Designing a minibinder against a Chloroflexota cupin

The target, a cupin from Chloroflexota: MAEIQVVHPDGLEVEIQSGAMTRLAGVSEGLTGSTGIHLAIATIPPHCASSPHYHVNCESAIYVVKGHGRFVIGDNLDQELPIGPGDFIYVPAEAVHQPINDDSEDMEIIVARNTPVEIVVEVEPAKS

The starting binder, 82 residues long: SERALSRYLKRKYPRQYRRILREQRPILRRGLRLALRRGAFAGGRPVVTIITGNGVPPLPLFFPEEVLRLSDEEFEESLLNN

A model of the two together, with the target as the first chain:
């Protein structure tokens, strides 16, 4: 039977460590036994970006804790949405997006997903 | 290389990835169909990553475009041997 749990910062689980980015899970199948939700903190270093991608199987809800930047969106990565501290971002399944940190400090975002297992497809940007 | 990493991970966590790949097969097929329509196969190979949520590392998977013509059984075998 599932129990109420508190996961402290020193108990977070590394789920992504890419040279430019980290993501630490706080609520996950592995840590807490969750079956419908996942909650993580992602850090994007100054002037860095994640790869353009979409999620096959989930929606994402994102809260920006610190840092200023943009989401590049659209199948052709041709639209930009500015983001900054306090902003909420909804990403539907199958929507192409690329988070970019334009700031001189780390960008920290909290990312919630409606799945324990995340399936990501990376896309290559159109030639410019 | 990411291919070498994928093979290493499948050897290191064979039961965990086999279970996840089997469970996620229909969603993976859907994702590959969408990637083909979007042209995300630049260079001839889509990159699909499974982020497991259970402490086992993310698994990158590499597929040729022909993967969509496989039967369900052939597709499952392709995931395990990728």
């Amino acid at each position: 039977m599932a129990e109420i749990q508190v996961v402290h910062p020193d108990g977070l689980e590394v789920e992504i460590q890419s040279g430019a980015m980290t993501r630490l899970a706080g609520v996950s199948e592995g840590l807490t036994g969750s079956t419908g939700i996942h909650l993580a903190i992602a850090t994007i270093p100054p002037h860095c970006a994640s790869s353009p991608h979409y999620h096959v199987n989930c929606e994402s809800a994102i809260y920006v804790v610190k840092g200023h930047g943009r989401f590049v969106i659209g199948d052709n990565l041709d639209q930009e949405l500015p983001i900054g501290p306090g902003d909420f971002i909804y990403v539907p399944a199958e929507a192409v997006h690329q988070p970019i940190n334009d700031d001189s400090e780390d960008m920290e975002i909290i990312v919630a997903r409606n799945t324990p297992v995340e399936i990501v497809v990376e896309v290559e940007p159109a030639k410019s | 290389s990411e291919r070498a990493l994928s093979r290493y991970l499948k050897r290191k966590y064979p039961r965990q990835y086999r279970r996840i790949l089997r469970e996620q097969r229909p969603i993976l097929r859907r994702g590959l169909r969408l990637a083909l329509r979007r042209g995300a196969f630049a260079g001839g190979r889509p990159v699909v990553t499974i982020i497991t949520g259970n402490g086992v590392p993310p698994l990158p998977l590499f597929f040729p475009e022909e993967v969509l013509r496989l039967s369900d059984e052939e597709f499952e075998e392709s995931l395990l041997n990728n």

Nothing here is measured: every structure is a prediction, and every verdict on binding is inferred from those predictions.

The site has two main parts. Binder helix 2 lies across target Y54, V56, N57, V117 and I119, with binder R38 reaching a salt bridge to target D75. Alongside it, binder strand 1 pairs with a target strand through backbone hydrogen bonds, from binder T49 to target V120 and from binder I51 to target E118. In the following loop, binder G53 bonds to the backbone of target E29 and G30.

Every swap is in the binder. Each variant is built on, and compared with, the best design so far, called the template.

1. With V48→K, in strand 1, the design is predicted to bind far worse. The valine only grazes target I119, V120 and V121, and the lysine variant has no reliable placement on the target. A charge may be unwelcome beside those hydrophobic residues as the strand currently lies, but there are no new contacts to check this against.

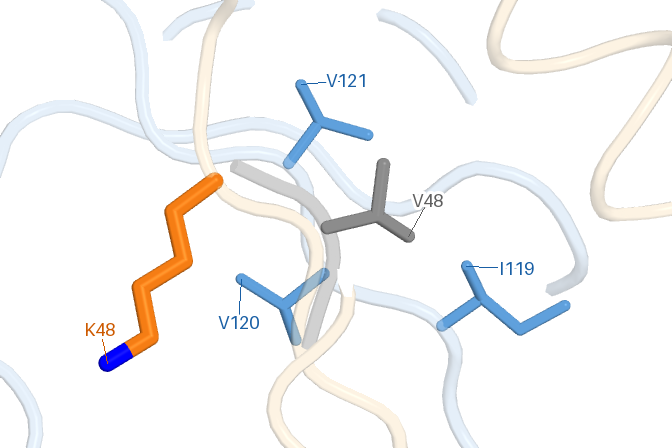
V48→K beside target I119, V120 and V121, with the old side chain in gray, the new one in orange and target residues in blue. Only one of the repeated predictions is pictured each time, with dashes for its possible hydrogen bonds; the text goes by what most predictions agree on, which may be fewer bonds.

2. T49→V, one position along, is predicted to bind better. Position 49 gives up its backbone bond to target V120, and binder I51 loses its bond to target E118 and its packing on I16 and E118. In exchange, binder I50 pairs with target V120 and binder V48 with target E122. The strand appears to slip by one residue, perhaps because replacing a hydroxyl with a methyl favors a different side-chain environment. This variant becomes the template.

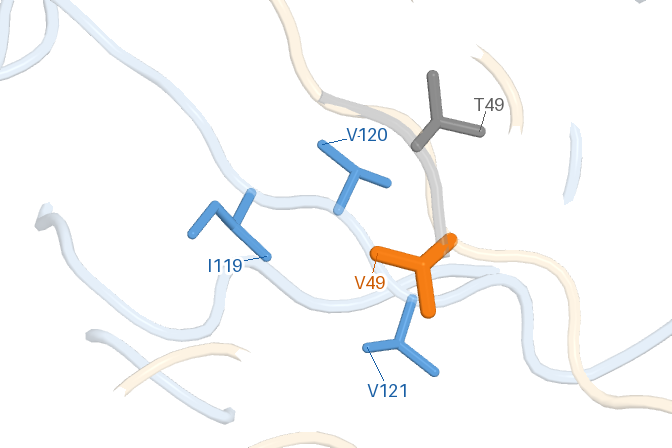
T49→V with target I119, V120 and V121.

3. Making I27→Q and L28→S together in helix 2 leaves predicted binding far worse. In the template, I27 rests against target V56, N57 and I119, while L28 just brushes I119. The variant cannot be docked with confidence. Two polar side chains probably cover this largely hydrophobic patch poorly, though neither swap can be blamed alone.

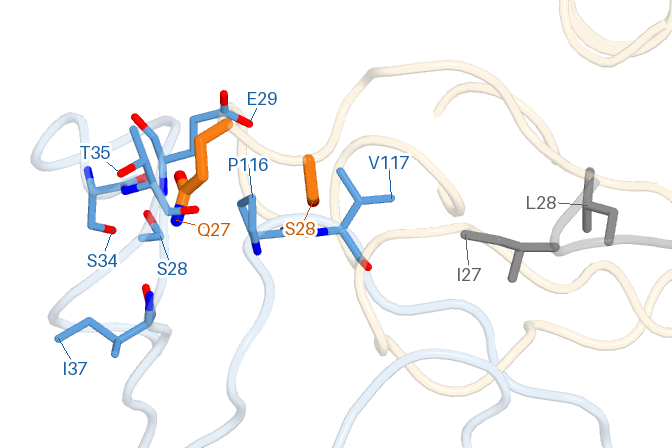
I27→Q and L28→S overlaid on the template's pose, with target residues including E29, P116 and V117.

4. Another helix 2 pair, L28→W and A35→V, is predicted to bind far worse. Binder L28 sits at the edge of target I119, and the backbone of A35 hydrogen-bonds to target Y54. Both replacements are larger, and valine is also less comfortable in a helix. Crowding is plausible, but no dependable complex emerges to show which swap matters.

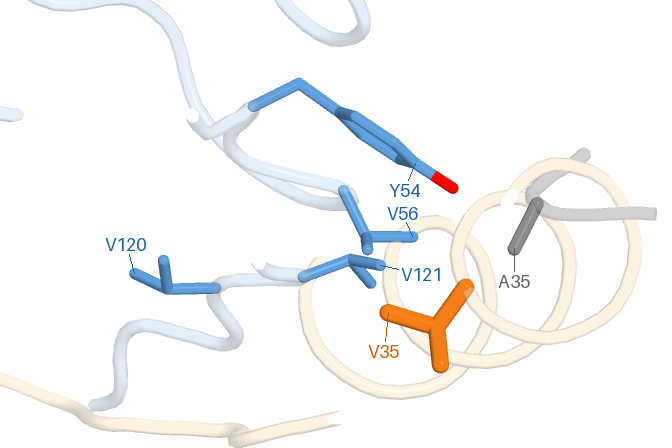
A35→V overlaid on the template's pose, with target Y54, V56, V120 and V121.

5. N54→S, in the loop after strand 1, gives worse predicted binding. The asparagine lightly touches target E29, P116 and V117, and the serine is similarly loose against E29, G30 and V117. Elsewhere, binder P58 gains packing on target E15, while binder T52 loses a hydrogen bond to target Q17. These small shifts offer no clear explanation.

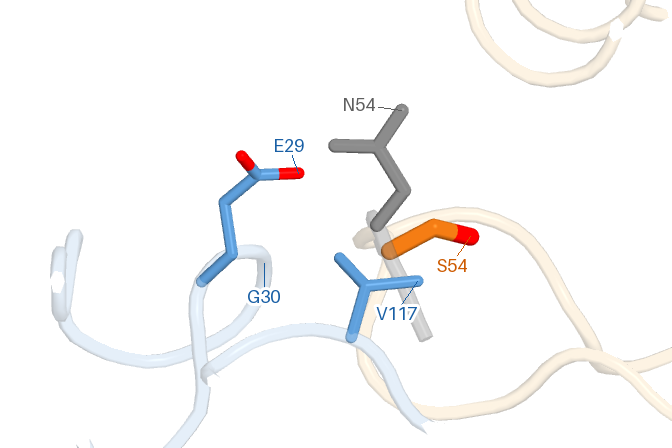
N54→S near target E29, G30 and V117.

6. The loop swap P58→F is expected to bind worse. Proline only skims target I16 and Q17, whereas phenylalanine packs against I16. Binder N54 gains packing on target V117, but binder Q24 loses it, and the T52 bond to target Q17 goes. Proline's rigidity may be worth more to this loop than the added hydrophobic contact.

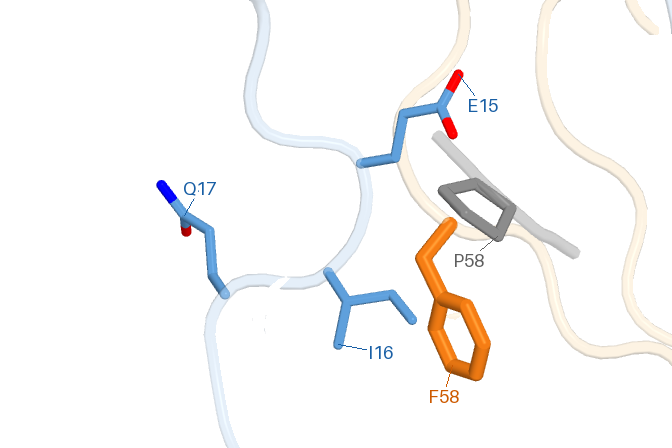
P58→F with target E15, I16 and Q17.

7. Predicted binding is far worse with G31→I, in helix 2. The glycine's backbone hydrogen-bonds to target Y54, and having no side chain presumably lets the helix approach closely. With isoleucine, the binder finds no convincing position, which suggests there is no room for a branched side chain.

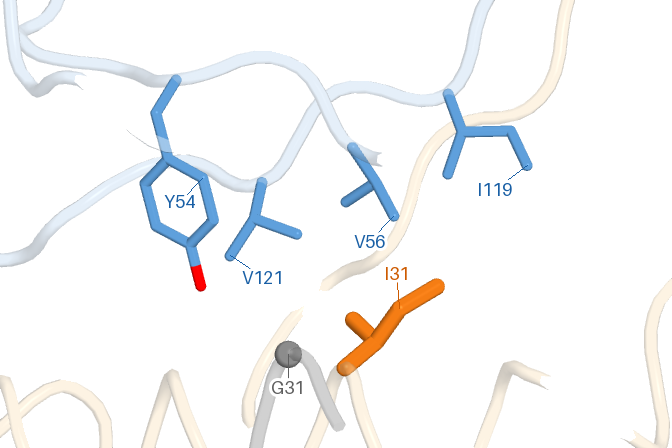
G31→I among target Y54, V56, I119 and V121.

8. I50→H, in strand 1, is predicted to bind about the same. Histidine keeps the backbone bond to target V120 and the packing on E122, and adds a hydrogen bond to E122 and contact with target I16. Binder N54 also picks up target E29 and P116, while the T52 bond to target Q17 disappears. The extra contacts bring no net gain, so the backbone pairing may be what counts here. The template keeps I50.

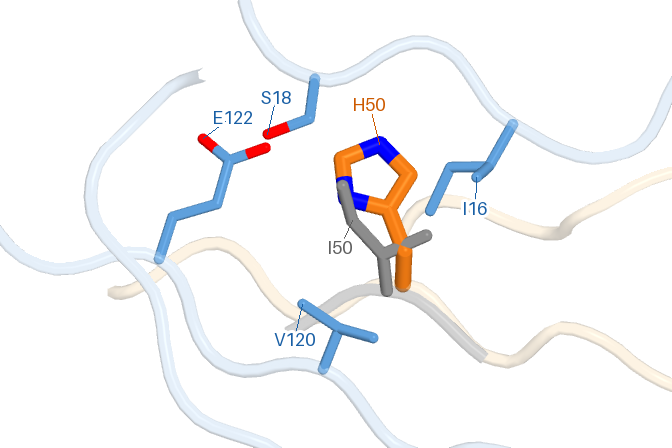
I50→H with target I16, S18, V120 and E122.

9. The helix 2 variant L34→T is modelled as binding worse. Leucine lies against target Y54 and E94. Threonine still touches Y54 and now hydrogen-bonds to E94, but binder R30 loses both its salt bridge to E94 and its bond to the backbone of target V56. A short polar side chain seems a poor substitute for leucine's broader surface, and it may unsettle its neighbor on the helix.

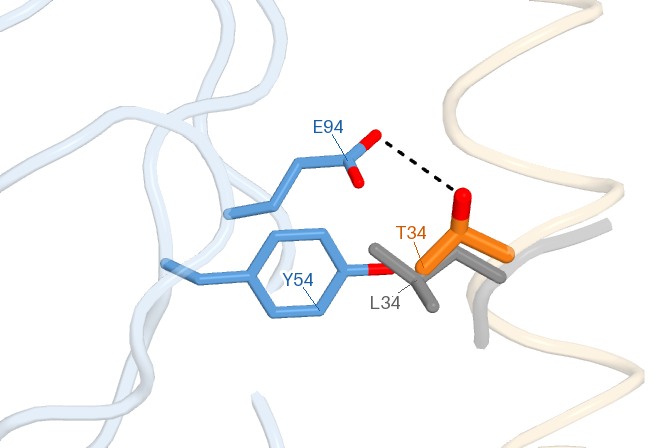
L34→T beside target Y54 and E94.

10. Combining L34→M and R38→K in helix 2 leaves predicted binding essentially unchanged. Methionine covers target Y54 and E94 as leucine does. Lysine reproduces arginine's packing on target Y54, D75 and V96, its salt bridge to D75 and its bond to the E94 backbone. Both swaps preserve the chemistry, which probably explains the tolerance, and neither is carried forward.

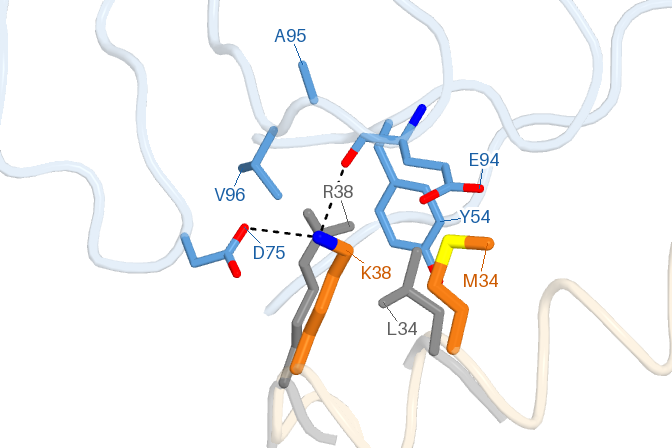
L34→M and R38→K with target Y54, D75, E94, A95 and V96.

11. I27→L in helix 2, together with P58→F in the loop, is predicted to bind worse. Leucine keeps isoleucine's contacts with target V56, N57 and I119, and phenylalanine settles against target I16 and S18. P58→F is already unfavorable by itself, so it could account for the result, leaving the effect of leucine uncertain.

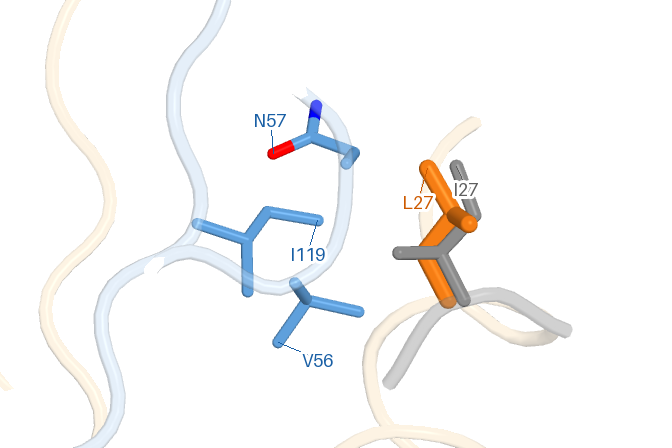
I27→L against target V56, N57 and I119.

12. With Q24→Y in helix 2 and V48→K in strand 1, the design is predicted to bind better. Tyrosine covers target V117 and I119 as glutamine does, but with an aromatic face that should suit them. Lysine retains the backbone bond and packing with target E122 and adds a salt bridge to it. Binder I51 gains contact with target I119, while the bonds from R30 to target V56 and from T52 to target Q17 are lost, so neither looks essential. The contrast with variant 1 may reflect the strand shift after T49→V, which pairs position 48 with an acidic residue. Tyrosine could also be responsible, since neither swap is tested alone on this template. Both are carried forward.

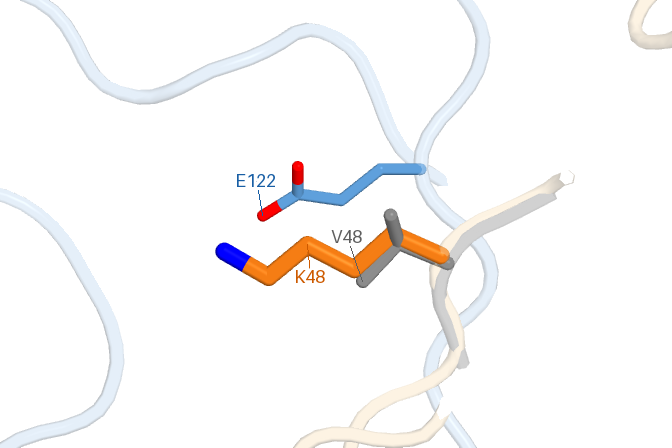
V48→K beside target E122.

13. On the new template, N54→S is predicted to bind worse. Asparagine and serine both pack against target V117, and binder P60 gains contact with target I16. The contacts do not explain the drop, although it agrees with variant 5.

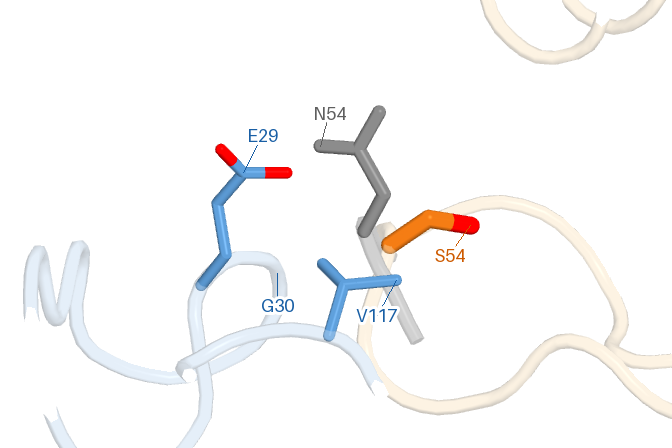
N54→S with target E29, G30 and V117.

14. The double loop swap G53→K and N54→K makes computed binding worse. Glycine only grazes target R113, P116 and V117, whereas K53 packs on V117, and position 54 moves from V117 to target E29 and G30. Neither lysine gains a salt bridge. Lost glycine flexibility or positive charge near target R113 might contribute, but the two swaps cannot be separated.

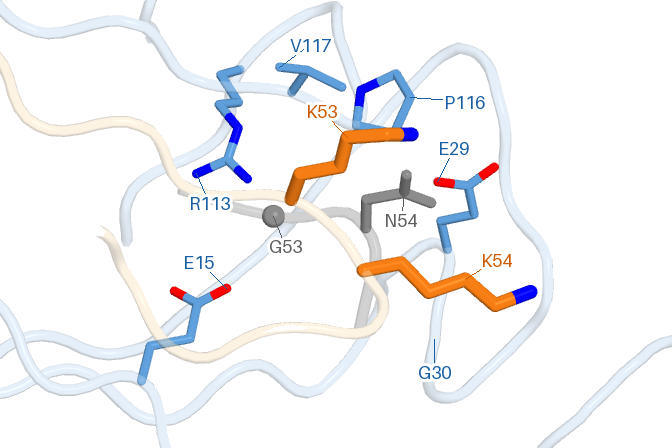
G53→K and N54→K with target E15, E29, G30, R113, P116 and V117.

15. T52→Q, in strand 1, is expected to bind worse. Glutamine keeps both the backbone pairing and the additional hydrogen bond with target E118, and adds packing on target E15 and a bond to the I16 backbone. Contacts alone do not account for this result. Threonine's preference for strand geometry may be the difference.

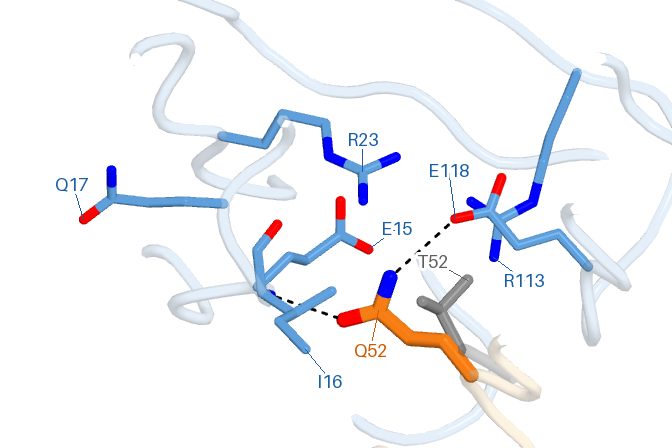
T52→Q with target E15, I16, Q17, R23, R113 and E118.

16. N54→D, in the loop, is predicted to bind about as well as the template. Asparagine packs against target V117, while aspartate sits near the like charge of target E29 at no evident cost. Given the serine results, size and shape may matter more here than charge. The template keeps N54.

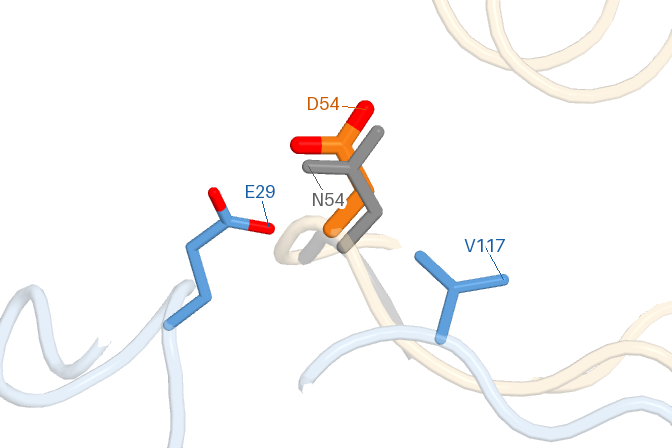
N54→D near target E29 and V117.

The best design overall is variant 12, which carries Q24→Y, V48→K and T49→V. It is predicted to bind far better than the start, and its interface is modelled with confidence.

Its sequence: SERALSRYLKRKYPRQYRRILREYRPILRRGLRLALRRGAFAGGRPVKVIITGNGVPPLPLFFPEEVLRLSDEEFEESLLNN

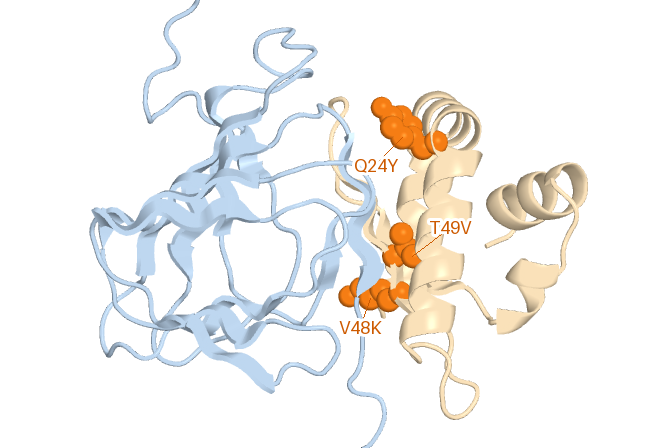
The final complex, with the target in pale blue, the binder in pale orange and the side chains that differ from the start as orange spheres.

So what does this target want? On binder helix 2, the predictions favor hydrophobic cover for target V56, V117 and I119, supplied by Y24 and I27. Around target Y54, they favor glycine at binder position 31 and a long nonpolar side chain at 34, with alanine retained at 35. Position 38 suits a long positive side chain that reaches target D75. Leucine with arginine and methionine with lysine serve about equally at 34 and 38.

On strand 1, the favored arrangement has valine at 49 and pairs binder positions 48, 50 and 52 with target E122, V120 and E118. Position 50 accepts isoleucine or histidine, while 52 prefers threonine to glutamine. In the best model, binder R30, R45 and K48 also form salt bridges with target E94, E124 and E122, respectively. The following loop does best with asparagine or aspartate at 54 and proline at 58.

The predictions argue against a polar pair at 27 and 28, added bulk at 31 or at 28 and 35 together, threonine at 34, serine at 54, paired lysines at 53 and 54, and phenylalanine at 58. Lysine at 48 depends on context: it is disfavored alone in the starting design, yet belongs to the best one alongside V49 and Y24.